The target is a DUF2691 domain-containing protein from Enterococcus.

Target sequence: MMKGIVVFKHEENFSRLSDVFKAIGNIENEYNWLITNSEFVSQNDTPFFNESYTWIKGEKLSELISKDDGYWIWGVFSAFEKNIKKEEVLTYPLPFANGYKGFWEVPLTLQNPLAEFEIVEWDGNTLIVISKNDKIIESLKKYYPFACDLEKYNSED

Starting minibinder sequence: MLEELYEIKFNLAKAYLADPNGPEAKEIFRAIQEVRFLIRKYEDPDIAKSKPYRKQYEYFLSQ

Here is the predicted structure of the unmutated complex.
């Protein structure tokens, strides 16, 4: 039972991960994160390494983006409850955004089924969030008044 | 040409971040979107014709 939103950024700037974290109530510290398929433009000319994945505690991720809240052209940020082990997470294929068609299909799915939700920075212009937790989606819709329900968007021709 | 388009996108993104509230920020962001659509057309034309890109591009043209 997944819910989702999509935000097309022609009216507002949402490319800042810090703003997305604010939109969900600053709960990022409650999770461990898998970051995949990233294309990040650093504010400080210290870009993230080009790795196939980054596994990081929410507290550390929050600290890093507070110092370098750059521009994510691509990125999938999958949130996992702290009791879920990295080794279990990595038994699934790494999520990707660039070229993944599933965001635009019904029913909505998380690419890693162990995740609670995923935040997607899509092609530098679009925010997608898909979540098992309805409260996250409700918070996002309040914060981003132009957010569209993703399932409804995907069902339209 | 594709490699050059990615370099242009990266440089525009850096320019945007240097002054995201500046007088040119809107035009720089629009330029990023133009390059993004062009990259998609060359790199993956099937995705470029998909619903999300078509709707965004049609909306972009209507402004």
């Amino acid at each position: 039972m997944m819910k989702g939103i999509v935000v097309f950024k022609h009216e507002e700037n949402f490319s800042r991960l810090s703003d997305v974290f604010k939109a969900i109530g600053n709960i990022e510290n409650e999770y461990n994160w898998l970051i995949t398929n990233s294309e990040f433009v650093s504010q400080n000319d210290t870009p993230f390494f080009n790795e196939s994945y980054t596994w990081i505690k929410g507290e550390k991720l929050s600290e890093l983006i507070s110092k370098d809240d750059g521009y994510w052209i691509w990125g999938v940020f999958s949130a996992f409850e702290k009791n879920i082990k990295k080794e279990e997470v990595l038994t699934y294929p790494l999520p990707f955004a660039n070229g993944y068609k599933g965001f635009w299909e019904v029913p909505l799915t998380l690419q890693n089924p162990l995740a609670e939700f995923e935040i997607v920075e899509w092609d530098g212009n679009t925010l997608i969030v898909i979540s098992k937790n309805d409260k996250i989606i409700e918070s996002l819709k309040k914060y981003y008044p132009f957010a569209c329900d993703l399932e409804k968007y995907n069902s339209e021709d | 040409m594709l490699e050059e388009l990615y370099e242009i996108k990266f440089n525009l993104a850096k320019a945007y971040l240097a002054d995201p509230n500046g007088p040119e920020a809107k035009e720089i962001f629009r330029a990023i979107q133009e390059v993004r659509f062009l990259i998609r057309k060359y790199e993956d034309p099937d995705i470029a014709k998909s619903k999300p890109y078509r709707k965004q591009y049609e909306y972009f043209l209507s402004q």

All structures and outcomes described here are computed predictions, and none has been tested by experiment.

## Variant 1: position 13

The starting binder is the first template, the best design so far on which each mutation is made. This variant changes A to M at position 13, in helix 1, where alanine rests against the target's V41 and Y71. Carrying this mutation, the binder is predicted to interact more weakly than the template does. It can no longer be placed on the target with confidence, so methionine's contacts are unknown. The space probably suits a methyl group better than a long side chain.

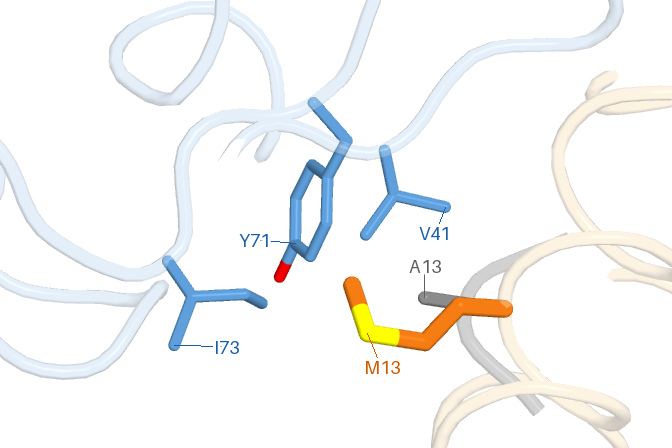
A to M at binder position 13, with the old side chain in gray, the new one in orange and target residues V41, Y71 and I73 in blue. Dashes in these pictures mark polar contacts in a single prediction; the text follows the consensus of the predictions, so the two can differ.

## Variant 2: position 14

The mutation is K to P at position 14, where lysine lies against target V41 and forms a salt bridge with D45. Introducing proline sharply lowers the predicted affinity, and no reliable bound pose emerges. Proline removes the charge and cannot donate a backbone hydrogen bond, so it may also distort helix 1.

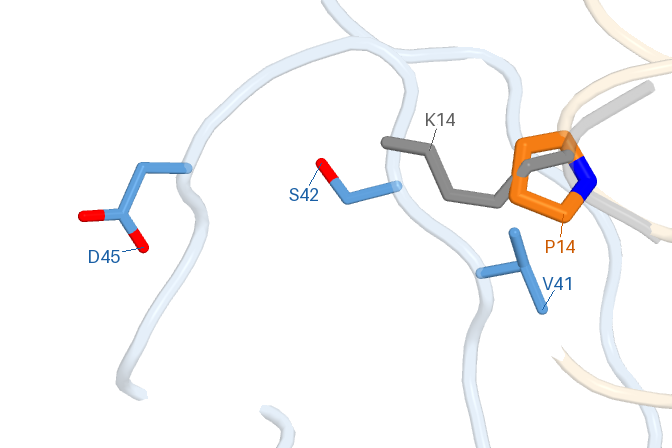
K to P at position 14, with target V41, S42 and D45.

## Variant 3: position 59

In helix 4, Y to M at position 59 replaces a ring that touches target H10 and hydrogen bonds to E11. The change seems not to matter for predicted binding, and the template stays. Methionine leans on target F8 instead, a nonpolar contact that may offset those lost.

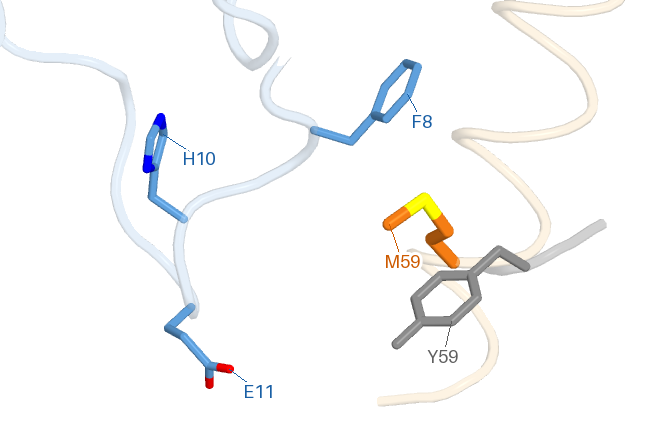
Y to M at position 59, with target F8, H10 and E11.

## Variant 4: position 55

K to R at position 55 alters a helix 4 residue lying against target Y153. With arginine, the modelled interaction about matches that of the template, which is kept. Arginine meets the same ring and carries the same charge, so the target probably sees little difference.

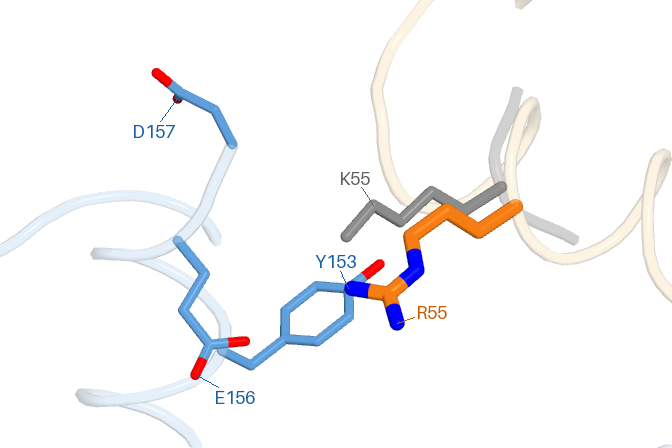
K to R at position 55, with target Y153, E156 and D157.

## Variant 5: position 52

P to S at position 52 replaces a helix 4 proline nestled against the target's W104 and W122. Introducing serine lowers the computed affinity and leaves the binder's placement uncertain. Proline rings stack well on aromatic faces, and a small polar serine likely covers the tryptophans less effectively.

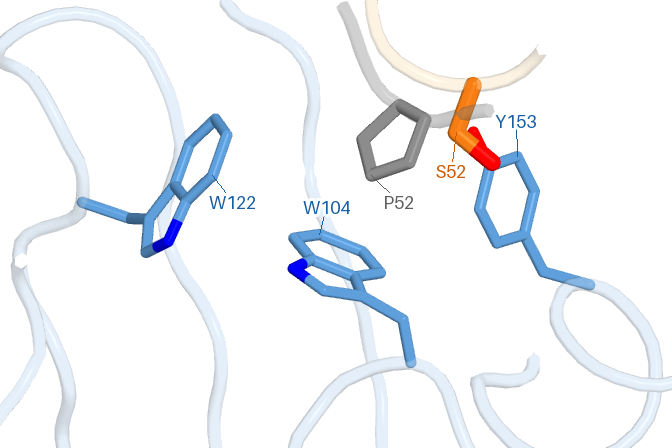
P to S at position 52, overlaid on the template's pose, with target W104, W122 and Y153.

## Variant 6: position 17

The mutation is L to K at position 17, in helix 1, where leucine contacts target V41, G70 and Y71. It seems to hurt predicted binding badly, and there is no trustworthy pose to inspect. A likely cause is the cost of pressing a charged group onto a largely nonpolar patch.

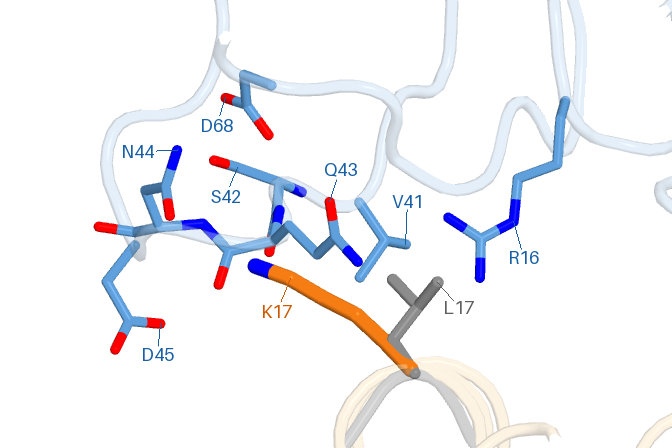
L to K at position 17, overlaid on the template's pose, with target residues including R16, V41, D45 and D68.

## Variant 7: position 17

L to G at position 17 removes the side chain that meets target V41, G70 and Y71. Carrying glycine, the binder is expected to bind far more weakly than the template. Its position on the target is unresolved, but glycine presumably leaves the patch uncovered and may loosen the helix too.

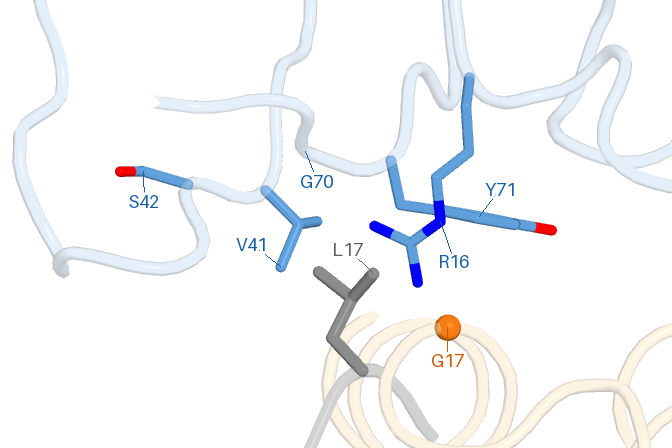
L to G at position 17, with target R16, V41, S42, G70 and Y71.

## Variant 8: position 6

Y to Q at position 6 changes a helix 1 residue that only grazes target E39. Introducing glutamine keeps the predicted affinity about level, so the template stands. Glutamine also just brushes E39, suggesting that this position contributes little here. Elsewhere, binder K26 and I32 gain contacts with target E11 and Y71 respectively, without evident benefit.

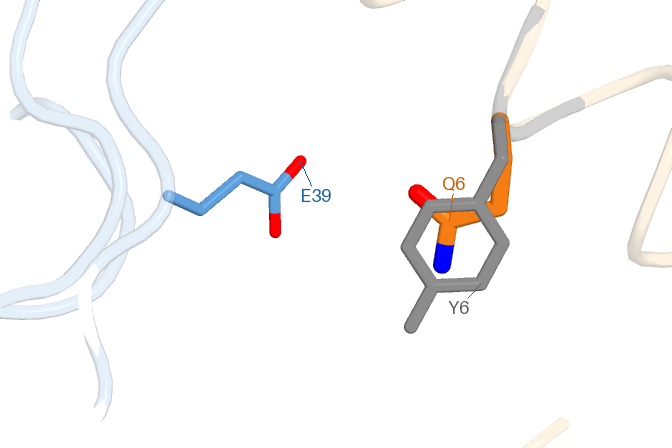
Y to Q at position 6, with target E39.

## Variant 9: position 17

L to R at position 17 again replaces the leucine on target V41, G70 and Y71. In the prediction, this appears to hurt binding, and no dependable pose results. Arginine costs less than lysine or glycine, but together the three suggest that this site prefers nonpolar bulk.

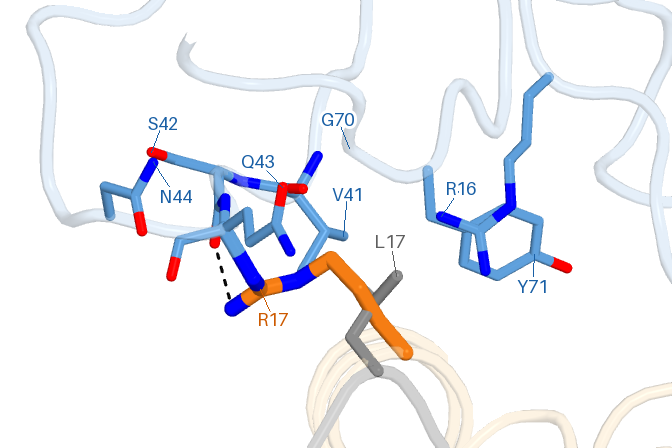
L to R at position 17, with target residues including R16, V41, G70 and Y71.

## Variant 10: position 59

Y to H at position 59 exchanges the tyrosine that contacts target H10 and hydrogen bonds to E11. Carrying histidine, the binder forms a stronger predicted interaction, and this variant becomes the template. The smaller ring stays against H10 without the bond to E11, while binder F29 gains a contact with target N125. A subtle shift in fit may be responsible, though the contacts offer no clear explanation.

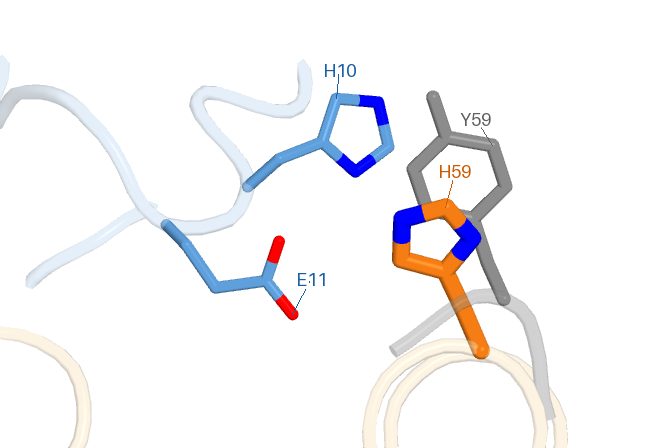
Y to H at position 59, with target H10 and E11.

## Variant 11: position 55

K to E at position 55 reverses the charge of a residue that, in the current template, only skims target Y153 and D157. Introducing glutamate raises the predicted affinity, and the mutation is carried forward. E55 both rests on Y153 and hydrogen bonds to it, although binder K14 loses a bond to the backbone of target S42. A carboxylate can accept a hydrogen bond where lysine and arginine side chains cannot, which may explain the gain.

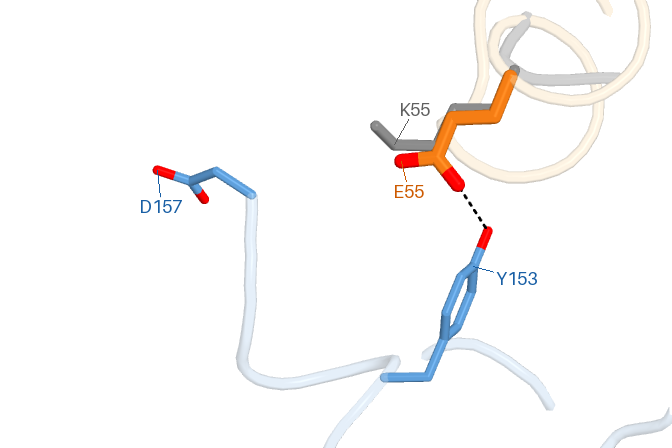
K to E at position 55, with target Y153 and D157.

## Variant 12: position 51

K to F at position 51 replaces a helix 4 lysine that lies along target Y153 and hydrogen bonds to the backbone of Y153 and E156. This seems very damaging to modelled binding, and the binder has no well-defined placement. A phenyl ring cannot donate hydrogen bonds to backbone carbonyls as lysine can, so an anchor is probably lost.

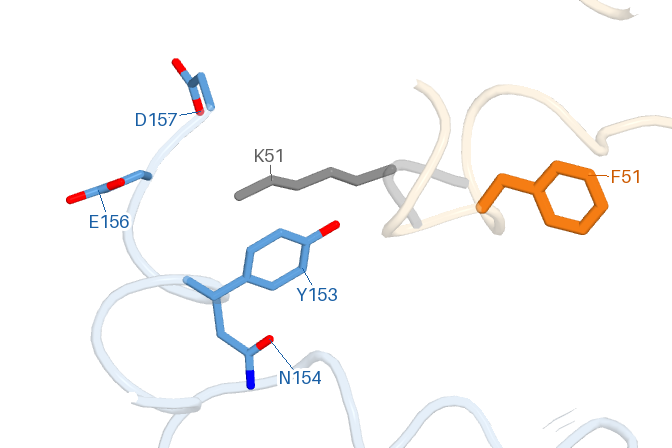
K to F at position 51, overlaid on the template's pose, with target Y153, N154, E156 and D157.

## Variant 13: position 9

The mutation is K to S at position 9, in helix 1, where lysine forms a salt bridge with target E39 and touches I73. With serine, the computed interaction is weaker than the template's. Serine loses the bridge and hardly reaches I73. Other contacts rearrange, with binder R36 giving up its bond to target N125, but the simplest reading is that lysine's length and charge are useful here.

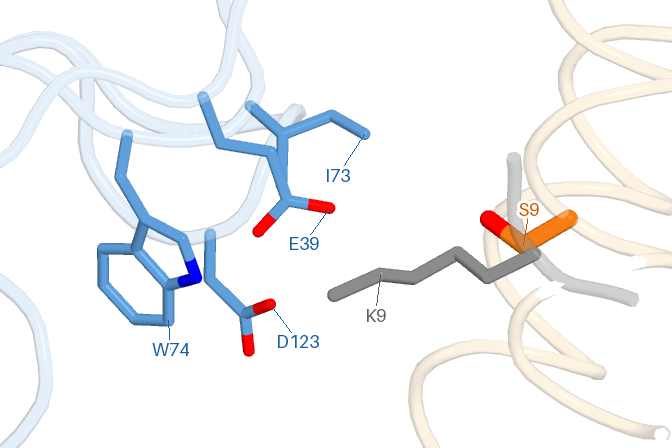
K to S at position 9, with target E39, I73, W74 and D123.

## Variant 14: position 40

R to T at position 40 changes a helix 2 arginine that hydrogen bonds to target N98. Introducing threonine greatly lowers the expected affinity. The N98 bond disappears, leaving only a glancing contact with target D123, and a new bond from binder Q56 to target N125 does not compensate. Threonine is probably too short to span the gap.

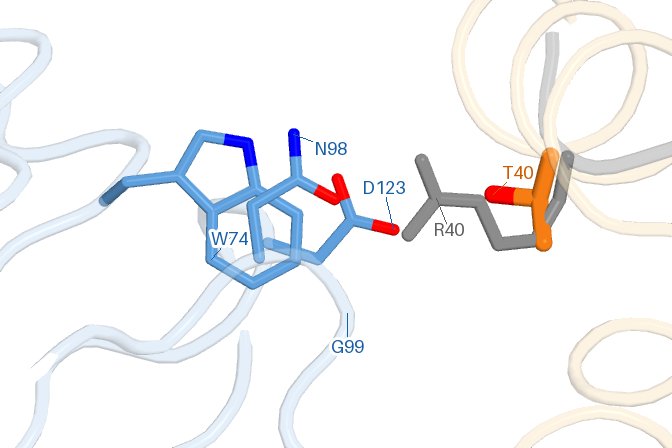
R to T at position 40, with target W74, N98, G99 and D123.

## Variant 15: position 40

R to K at position 40 replaces the same arginine, the partner of target N98. This seems to help predicted binding, and the variant becomes the template. Lysine keeps the N98 bond, while binder Y6 settles against target E39 and binder Y16 bonds to target N13. Taken with threonine, this suggests a need for a long hydrogen bond donor, with the slimmer lysine perhaps fitting more easily than arginine.

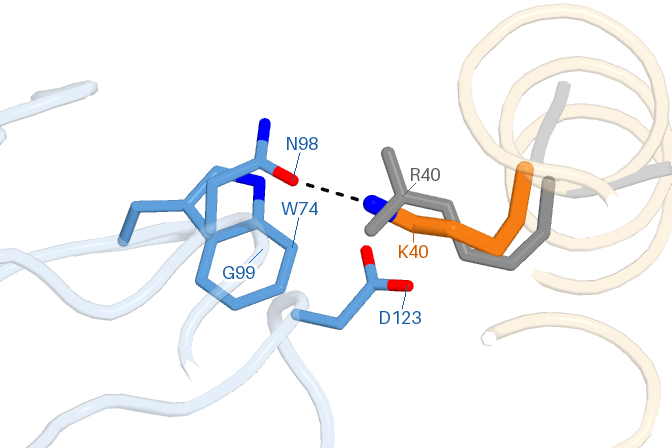
R to K at position 40, with target W74, N98, G99 and D123.

## Variant 16: position 16

Y to L at position 16 replaces a helix 1 tyrosine that hydrogen bonds to target N13 and lies against N13 and F14. Carrying leucine, the binder is predicted to roughly match the template, which is retained. Leucine keeps only the F14 contact, and other binder residues both gain and lose partners. The N13 bond therefore looks dispensable.

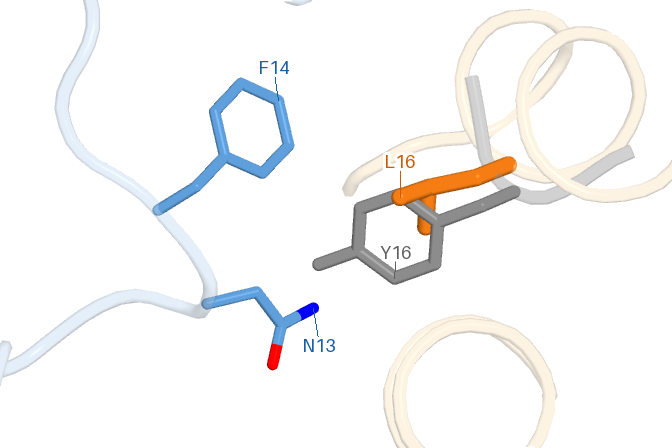
Y to L at position 16, with target N13 and F14.

## Variant 17: position 29

F to N at position 29 changes a helix 2 ring that now sits against target N13. Introducing asparagine leaves the computed affinity about the same, and the mutation is not adopted. N29 hydrogen bonds to the backbone of target E11, plausibly trading packing for a polar contact of similar worth.

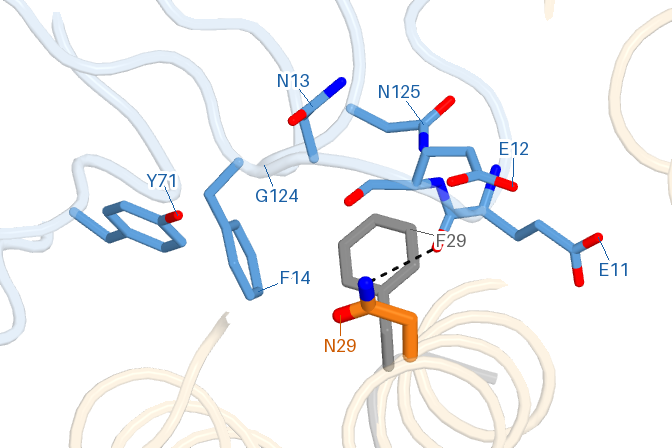
F to N at position 29, with target residues including E11, N13, F14 and N125.

## Variant 18: position 53

Y to R at position 53 replaces a helix 4 tyrosine that presses on target W122 and D123 and hydrogen bonds to D123. The change appears to hurt predicted binding severely. Yet arginine touches both residues and forms a salt bridge with D123, so its own contacts do not explain the loss. It may compete with binder R36, which also engages D123 and here loses its bond to target N125.

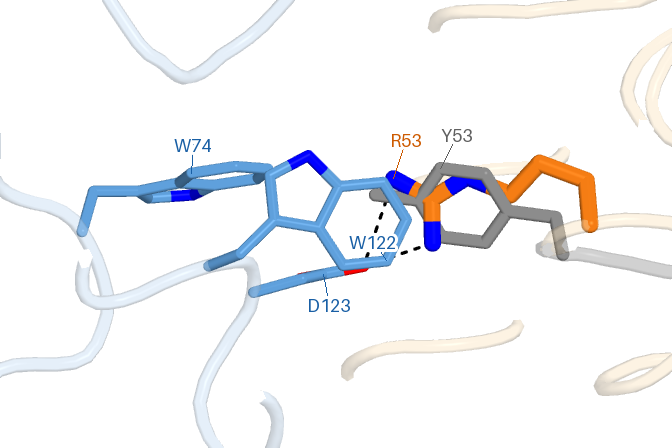
Y to R at position 53, with target W74, W122 and D123.

## Variant 19: position 59

H to Y at position 59 restores the original residue where histidine contacts target H10. With tyrosine, the modelled interaction is about as strong as the template's, so histidine stays. Tyrosine also lies against H10. The advantage histidine shows in variant 10 may thus depend on the rest of the binder, which has since changed at positions 40 and 55.

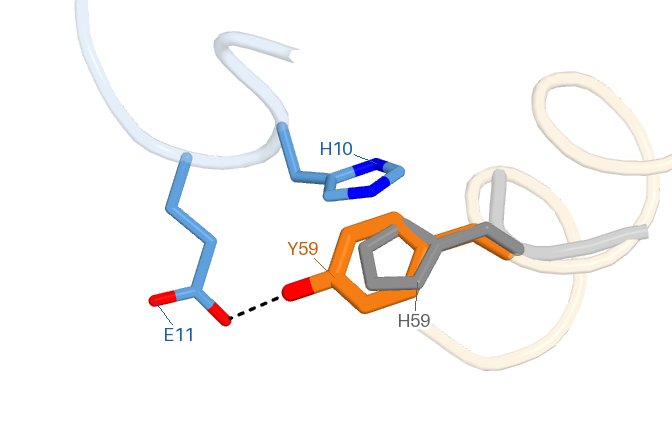
H to Y at position 59, with target H10 and E11.

## The final design

The best design is variant 15, which combines Y to H at position 59, K to E at position 55 and R to K at position 40. It is predicted to bind far better than the starting binder.

Final sequence: MLEELYEIKFNLAKAYLADPNGPEAKEIFRAIQEVRFLIKKYEDPDIAKSKPYREQYEHFLSQ

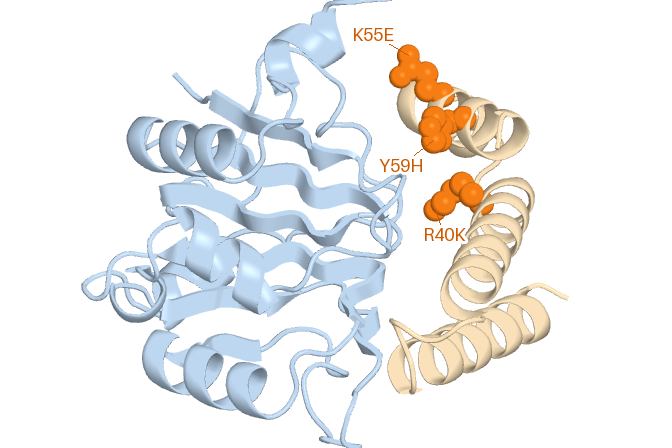
The final complex, with the target in pale blue, the binder in pale orange and the side chains that differ from the start as orange spheres.

## What this target wants from a binder

On binder helix 1, the predictions favor a small residue at position 13 and a nonpolar leucine at 17, both facing target V41 and Y71. Lysines at 9 and 14 flank them and pair with target E39 and D45. On helix 2, position 40 needs the reach to hydrogen bond to target N98, and lysine does best of the residues tried.

On helix 4, they favor lysine at 51 for the target's backbone, proline at 52 against target W104 and W122, tyrosine at 53 beside W122 and D123, and glutamate at 55 for Y153. Binder positions 6, 16, 29 and 59 tolerate the substitutions tried.

The predictions argue against extra bulk at 13, proline at 14, a positive charge or glycine at 17, and short side chains at 9 or 40. They also disfavor phenylalanine at 51, serine at 52 and arginine at 53, even though that arginine adds a salt bridge.